User: The target is a RelE/ParE family toxin from a type II toxin-antitoxin system, and the binder is an antibody Fv. How does the starting design sit on it?

Target: MAPRRRRVVWAKSARQALDDVIGRIAEDSRDAARRVLSQALESASTLTSFAERGRGVPELGDPAIRELFVYSYRLLYEIRNGTVAVIGFVHGARDFDDWWQRSSLKTLLPPLTK

Starting design: VH: QVQLQESGPGLVKPSETLSLTCTVSGFSSDLVEDHWVRQAPGKGLEWLGVILFGVKTLYNTPFTSRLTISVDTSKNQFSLKLSSVTAADTAVYYCAREDDTDSIHWGQGTLVTVSS VL: EIVLTQSPDFQSVTPKEKVTITCRASQSVSKNLHWYQQKPDQSPKLLIKHASTLESGIPSRFSGSGSGTDFTLTINSLEAEDAATYYCQQDKNASYTFGQGTKLEIK

Backbone model:
């Protein structure tokens, strides 16, 4: 139990990534899509009270950027003062490299206010 | 206790956009799935699309180019827009909400007629 | 697309008798098959979910069975108020579909 509460927000690109993953899963199994979506939302909600529970992202050296596993997916987030920003949702190391190259954390993060 | 009510114009001209809103009253969980279903006169039920947990929209394949389903959580509403309508889109339109116990609550339905 | 084919399209039945309606899926839907009842000028009403689970408030004379591609709705002792159209519906994947319906009339 974290002594501090933070507001959890989703970057637009992270919400789109979740949507894309759920859509791909739902093509094969609605039940699996429901489970992944529910677990992703629930896992993110825990970050209001316990933002340090995730591990550091192995590909990055920034202790403020962490991840939770949602089944085989990585829910990427950044710890900020007063907020936690969910910044990515990727599958495995290969998808992380692709995400990092396309999105650049510098480009996506500066517009996240409130 | 959960109640759903469809609202919108009952007459739409061909080639225009059919627009409906479903207003939900009563308490339900945050983990809901919101559906639109239609039924042409004398015909069976046809599923149009769903919003899973207010995040992921899935559309029935024939409608992917014409259909938009959206949600307004501040008003506890979800909406349907179907573009480029023809007489074939004349139907009773139902909204429905499925909760996390897989129970489903239906609106009463609203007839939309596409006519010149 | 997963096509659901119901049998029969129409049935006229005497009260108190047993009625069986079948639904066949064009590919496996596992247990993601549900049964609805619709009376004239009313919205659909869920009867059976996940092939065999009776929805709360539905009389125990209704039951469902099956898995994969072959499913059955059974009404054990038909009552006059059971006159309606019955639909099966699947939600296995991204495209939800309904069967064409079975209209049930009471003699």
């Amino acid at each position: 139990m974290a002594p501090r509460r933070r507001r959890v927000v989703w970057a637009k690109s992270a919400r789109q990534a979740l949507d894309d993953v759920i859509g791909r899963i739902a093509e094969d199994s609605r039940d699996a899509a429901r489970r992944v979506l529910s677990q992703a939302l629930e896992s993110a909600s825990t970050l209001t009270s316990f933002a340090e529970r995730g591990r550091g992202v192995p590909e990055l050296g920034d202790p403020a950027i962490r991840e939770l596993f949602v089944y085989s997916y990585r829910l990427l987030y950044e710890i900020r003062n007063g907020t936690v920003a969910v910044i990515g949702f990727v599958h495995g190391a290969r998808d992380f490299d692709d995400w990092w190259q396309r999105s650049s954390l510098k480009t996506l993060l500066p517009p996240l206010t409130k | 206790q959960v109640q759903l009510q469809e609202s919108g114009p009952g007459l739409v001209k061909p080639s225009e956009t059919l627009s409906l809103t479903c207003t939900v009253s009563g308490f339900s969980s945050d983990l809901v799935e919101d559906h639109w279903v239609r039924q042409a006169p004398g015909k069976g039920l046809e599923w149009l699309g769903v919003i899973l947990f207010g995040v992921k929209t899935l559309y029935n394949t024939p409608f992917t180019s014409r259909l938009t389903i959206s949600v307004d959580t501040s008003k506890n509403q979800f909406s349907l827009k179907l573009s480029s309508v023809t007489a074939a889109d004349t139907a009773v339109y139902y909204c429905a909400r499925e909760d996390d116990t897989d129970s489903i609550h239906w609106g009463q339905g609203t007839l939309v007629t596409v006519s010149s | 697309e997963i096509v659901l084919t119901q049998s029969p399209d129409f049935q006229s039945v005497t009260p108190k008798e047993k009625v069986t309606i079948t639904c066949r899926a064009s590919q496996s839907v596992s247990k993601n098959l549900h049964w609805y009842q619709q009376k004239p000028d009313q919205s659909p009403k869920l009867l059976i979910k996940h092939a065999s689970t009776l929805e709360s408030g539905i009389p125990s004379r209704f039951s469902g069975s099956g898995s994969g591609t072959d499913f059955t709705l059974t009404i054990n002792s038909l009552e006059a108020e059971d006159a309606a159209t019955y639909y099966c519906q699947q939600d296995k994947n991204a495209s939800y579909t309904f069967g064409q319906g079975t209209k049930l009339e009471i003699k």

Model: The prediction does not settle on a placement, so no starting contacts can be trusted. All structures and binding effects here are computed and would need testing by experiment. Residues are numbered sequentially along each chain, not by an antibody scheme. Binder residues are marked VH or VL, and each round is compared with the parent, the best design so far.

User: What does VH K56D do in CDR-H2?

Model: It is predicted to weaken binding, so the starting design stays the parent. The edit turns a positive charge into a negative one, but neither design is placed reliably enough for contacts to explain the result.

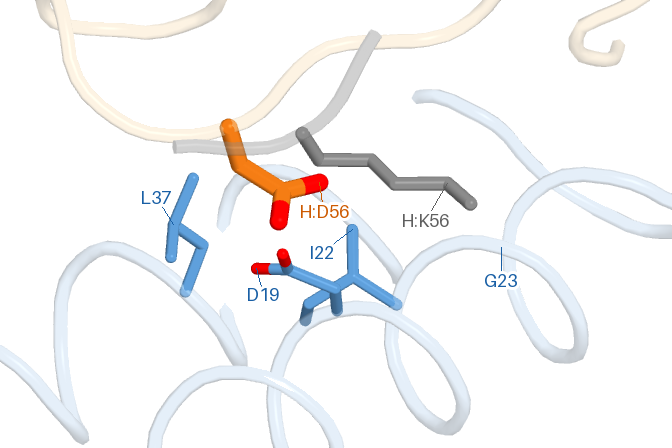
VH K56D, with the old side chain in gray, the new one in orange, and target D19, I22, G23 and L37 in blue. Only one of the repeated predictions is pictured each time, with dashes for its possible hydrogen bonds; the description keeps to bonds found in a majority of the models.

User: And VH E33D, in CDR-H1?

Model: The calculation favors it, and it becomes the parent. The complex now has a defined arrangement, with VH D33 forming salt bridges to target R30 and R34 and resting against R34. Aspartate keeps the charge on a side chain one carbon shorter, which may position it better for these arginines.

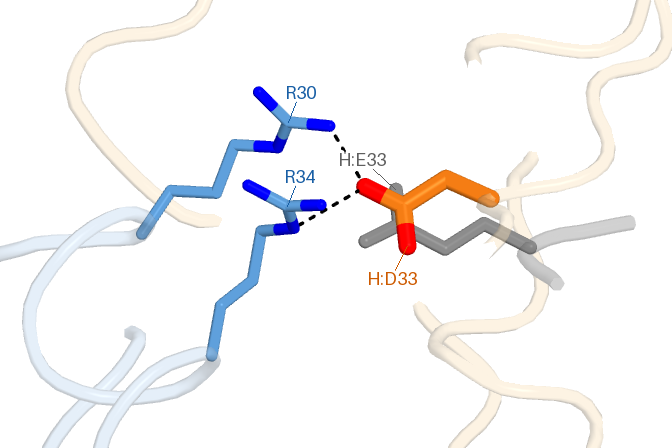
VH E33D beside target R30 and R34.

User: What about VL N93D and A94P together in CDR-L3?

Model: The pair is predicted to weaken binding greatly and is dropped. In the parent, VL N93 only grazes target A26 through R30, while VL A94 lies against target A26 and shares a backbone hydrogen bond with it. The variant has no dependable placement. Proline lacks a backbone NH and could disrupt that bond, and aspartate could be repelled by target E27 and D28, but the effects cannot be separated.

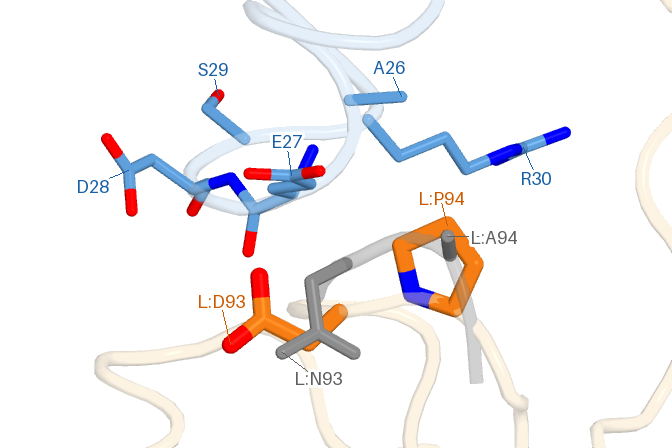
VL N93D and A94P, overlaid on the parent's pose, with target A26 through R30.

User: How does VH V55D fare in CDR-H2?

Model: It is strongly disfavored by the calculation. VH V55 makes a backbone hydrogen bond to target R15 and leans on target L37, whereas with aspartate the placement becomes uncertain. A charge probably suits that hydrophobic contact poorly, and valine stays.

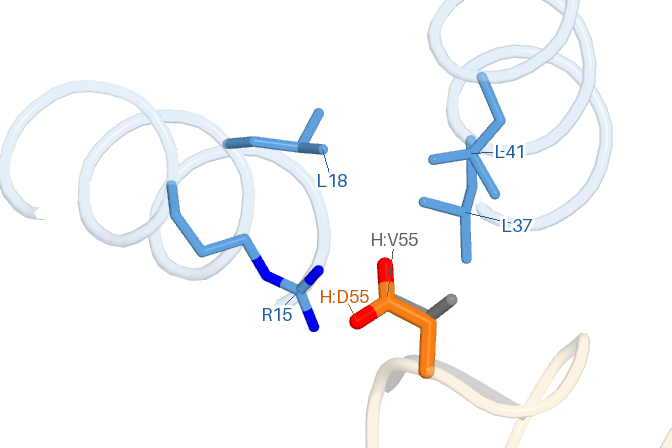
VH V55D, overlaid on the parent's pose, with target R15, L18, L37 and L41.

User: What happens with VH K56N?

Model: Binding is predicted to weaken, so the parent stands. VH K56 lies along target D19 and I22 and forms a salt bridge with D19. Asparagine is shorter and neutral, which may be why this variant cannot be reliably positioned.

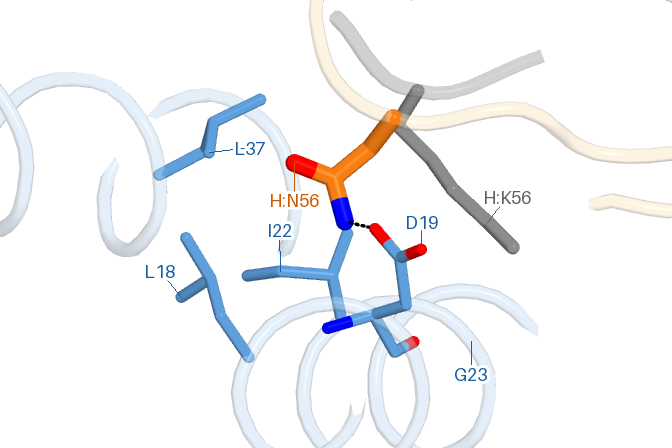
VH K56N near target L18, D19, I22, G23 and L37.

User: And VH K56F combined with VL A94S?

Model: Together they are predicted to strengthen binding greatly, and both carry forward. VH F56 gives up the salt bridge but still touches target D19 and I22, and adds G23 and L37. VL S94 keeps alanine's contact and backbone bond with target A26. A flat ring covering the helical surface at a glycine is a plausible source of the gain, though this round isolates neither edit.

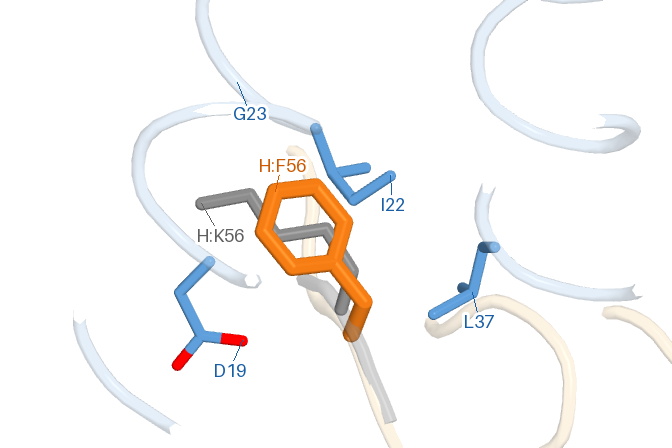
VH K56F with target D19, I22, G23 and L37.

User: What does VL N93G do?

Model: The calculation disfavors it, and asparagine stays. In this parent VL N93 rests on target D28, while glycine only skims target A26, E27 and R30. VH F53 gains a contact with target L41, apparently too little to offset the lost side chain or a more flexible loop.

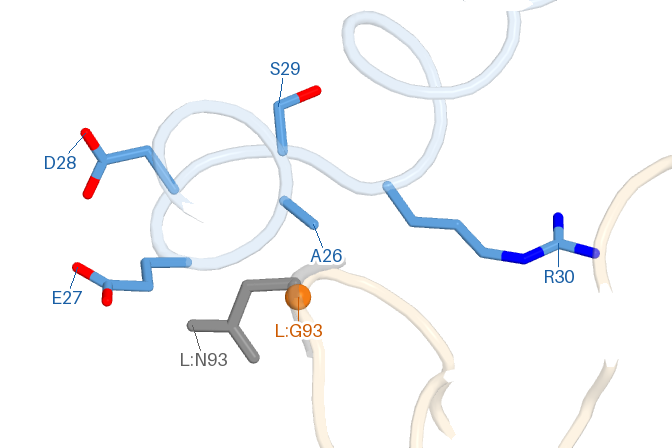
VL N93G alongside target A26 through R30.

User: How about VH F56L?

Model: It is predicted to weaken binding sharply and is not kept. Leucine still meets target D19, I22 and L37 but misses G23. This suggests that hydrophobicity alone is not enough, and that the ring's breadth matters.

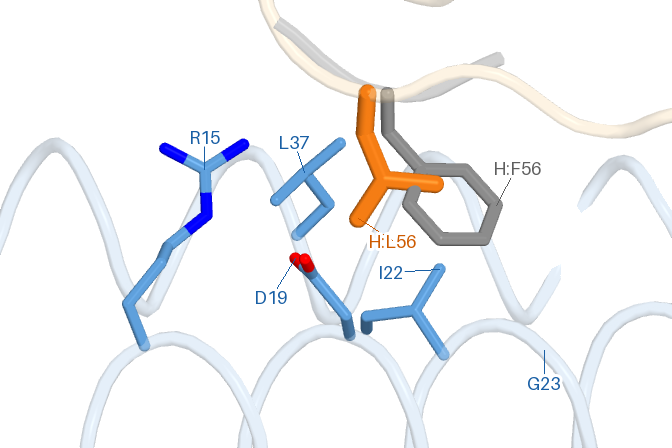
VH F56L among target R15, D19, I22, G23 and L37.

User: And VH F56Q?

Model: This edit is heavily disfavored by the calculation, so phenylalanine remains. Glutamine likewise keeps target D19, I22 and L37 and loses G23. Its flexible, polar side chain is probably a poor substitute for a ring on this largely nonpolar patch.

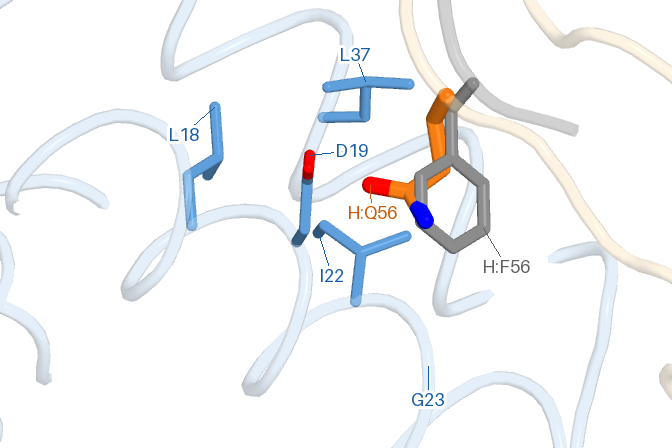
VH F56Q among target L18, D19, I22, G23 and L37.

User: What comes of VL S95Q in CDR-L3?

Model: It is predicted to strengthen binding and joins the parent. Neither serine nor glutamine makes a lasting target contact here, and VL N93 stops resting on target D28. The contacts do not explain the gain.

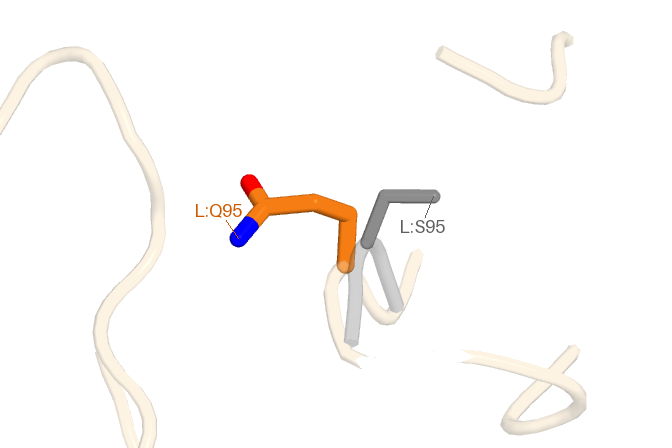
VL S95Q, with no target residue close enough to be drawn.

User: What about VH F56N with VL N93R?

Model: The calculation strongly disfavors the pair, and neither edit is kept. The parent has VH F56 on target D19, I22, G23 and L37, with VL N93 at the fringe of the interface, but the variant finds no clear placement. Losing the ring would fit the earlier rounds, although an arginine near target R30 could also contribute.

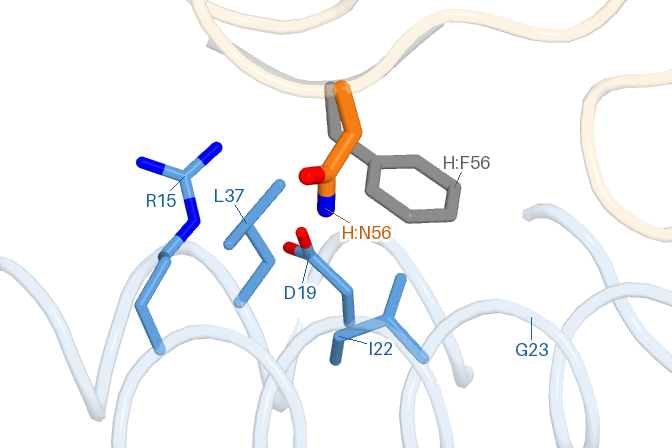
VH F56N, overlaid on the parent's pose, with target R15, D19, I22, G23 and L37.

User: How does VH F53T do in CDR-H2?

Model: Weaker binding is predicted, leaving the parent unchanged. VH F53 spans target R34, L37 and S38, whereas threonine reaches only R34. Neighboring VH L52 also loses its contacts with target R34 and L37, so the large ring may help seat this part of the loop.

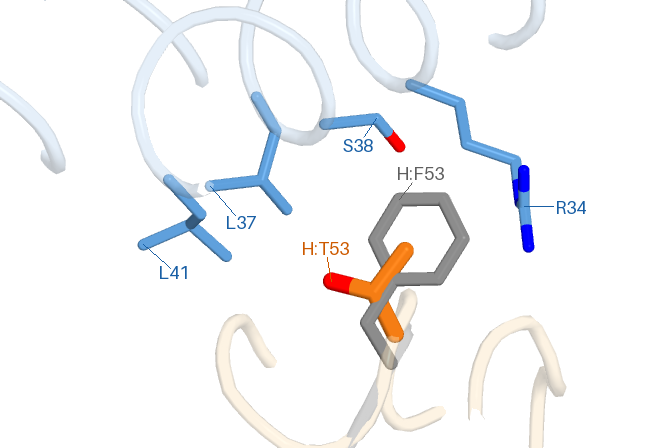
VH F53T facing target R34, L37, S38 and L41.

User: And VH L58I, in the same loop?

Model: It is disfavored by the calculation, so leucine stays. VH L58 brushes target A26 and R30, and isoleucine brushes only A26. Branching nearer the backbone may fit less well, but such faint contacts explain little.

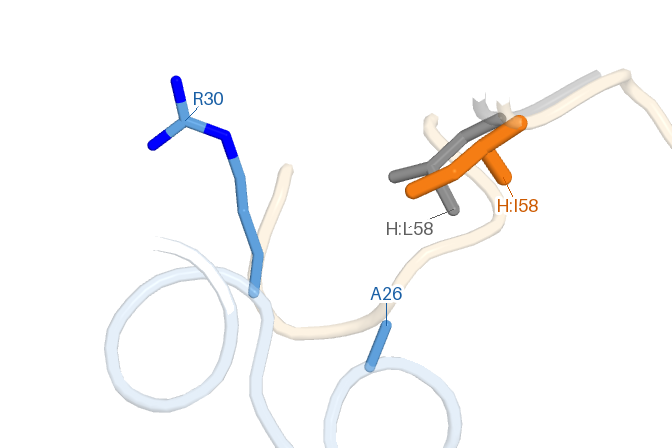
VH L58I near target A26 and R30.

User: What happens with VH L52I in CDR-H2 plus VL Y96D in CDR-L3?

Model: The combination is predicted to strengthen binding and becomes the parent. VH I52 keeps leucine's contact with target R34 but not L37. Where VL Y96 lies against target R30, aspartate forms a salt bridge.

Target R30 also changes partners, losing its salt bridges to VH D33 and VL D91 while gaining contact with VH L58 and a hydrogen bond with the backbone of VL N93. The arginine may be better accommodated this way, but neither edit can be credited alone.

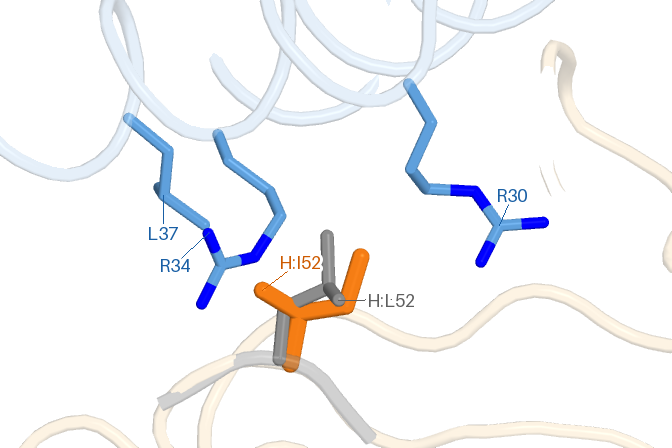
VH L52I with target R30, R34 and L37.

User: What does VH G54L do in CDR-H2?

Model: Predicted binding is essentially unchanged, and the parent keeps glycine. Neither residue touches the target consistently, so the added bulk probably stays clear of the interface.

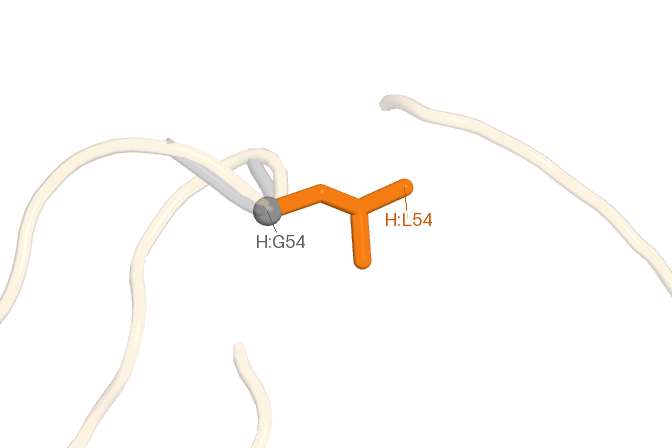
VH G54L, with no target residue near enough to be shown.

User: And VL S94F?

Model: The calculation disfavors it, and serine is retained. Phenylalanine preserves the contact and backbone bond with target A26 and adds a backbone hydrogen bond to target R30. However, VH F56 loses target G23. The bulkier residue may shift the binder enough to cost more than the new bond provides.

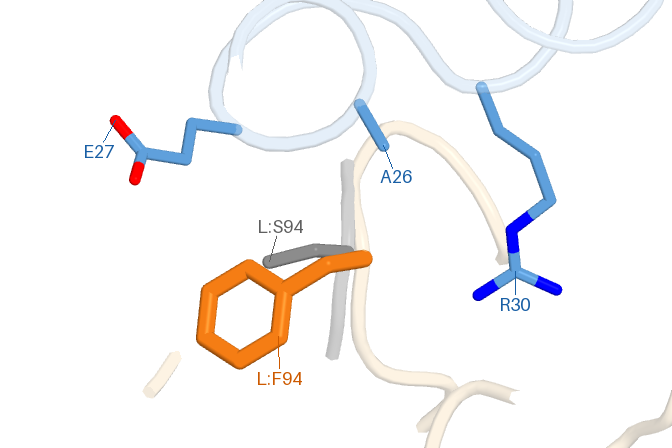
VL S94F beside target A26, E27 and R30.

User: Which design is best overall?

Model: It is the one carrying VH E33D, L52I and K56F with VL A94S, S95Q and Y96D. It is predicted to bind far more strongly than the start, and its interface is modelled with confidence.

Final design: VH: QVQLQESGPGLVKPSETLSLTCTVSGFSSDLVDDHWVRQAPGKGLEWLGVIIFGVFTLYNTPFTSRLTISVDTSKNQFSLKLSSVTAADTAVYYCAREDDTDSIHWGQGTLVTVSS VL: EIVLTQSPDFQSVTPKEKVTITCRASQSVSKNLHWYQQKPDQSPKLLIKHASTLESGIPSRFSGSGSGTDFTLTINSLEAEDAATYYCQQDKNSQDTFGQGTKLEIK

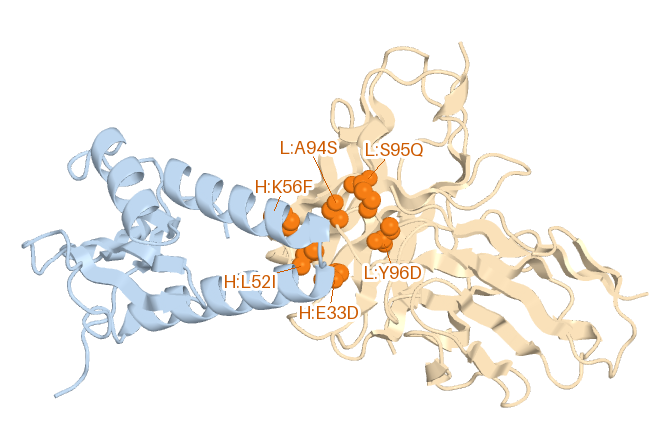
The whole final complex, with the target in pale blue, the binder in pale orange, and side chains that differ from the start as orange spheres.

User: So what does this target want from a binder?

Model: The predictions favor nonpolar cover for its mostly helical site, supplied by CDR-H2. That means an aromatic ring at VH 56 over target D19, I22, G23 and L37, and another at VH 53 across target R34, L37 and S38. Aliphatic residues fill in around them, with VH V55 on target L37, VH I52 on target R34, and VH L58 on target A26 and R30.

They also favor short acidic partners for the arginines: VH D33 for target R34 and, though tested only in a pair, VL D96 for target R30. The backbone of VL K92, N93 and S94 holds target R30 and A26, while VL N32 hydrogen-bonds to target D31. A small residue suits VL 94, and glutamine is preferred to serine at VL 95 for no visible reason.

The calculation disfavors smaller replacements for either ring, an acid at VH 55, isoleucine at VH 58, glycine at VL 93 and a bulky ring at VL 94. Proline at VL 94 and charges at VL 93 are also suspect, though they appear only in paired edits.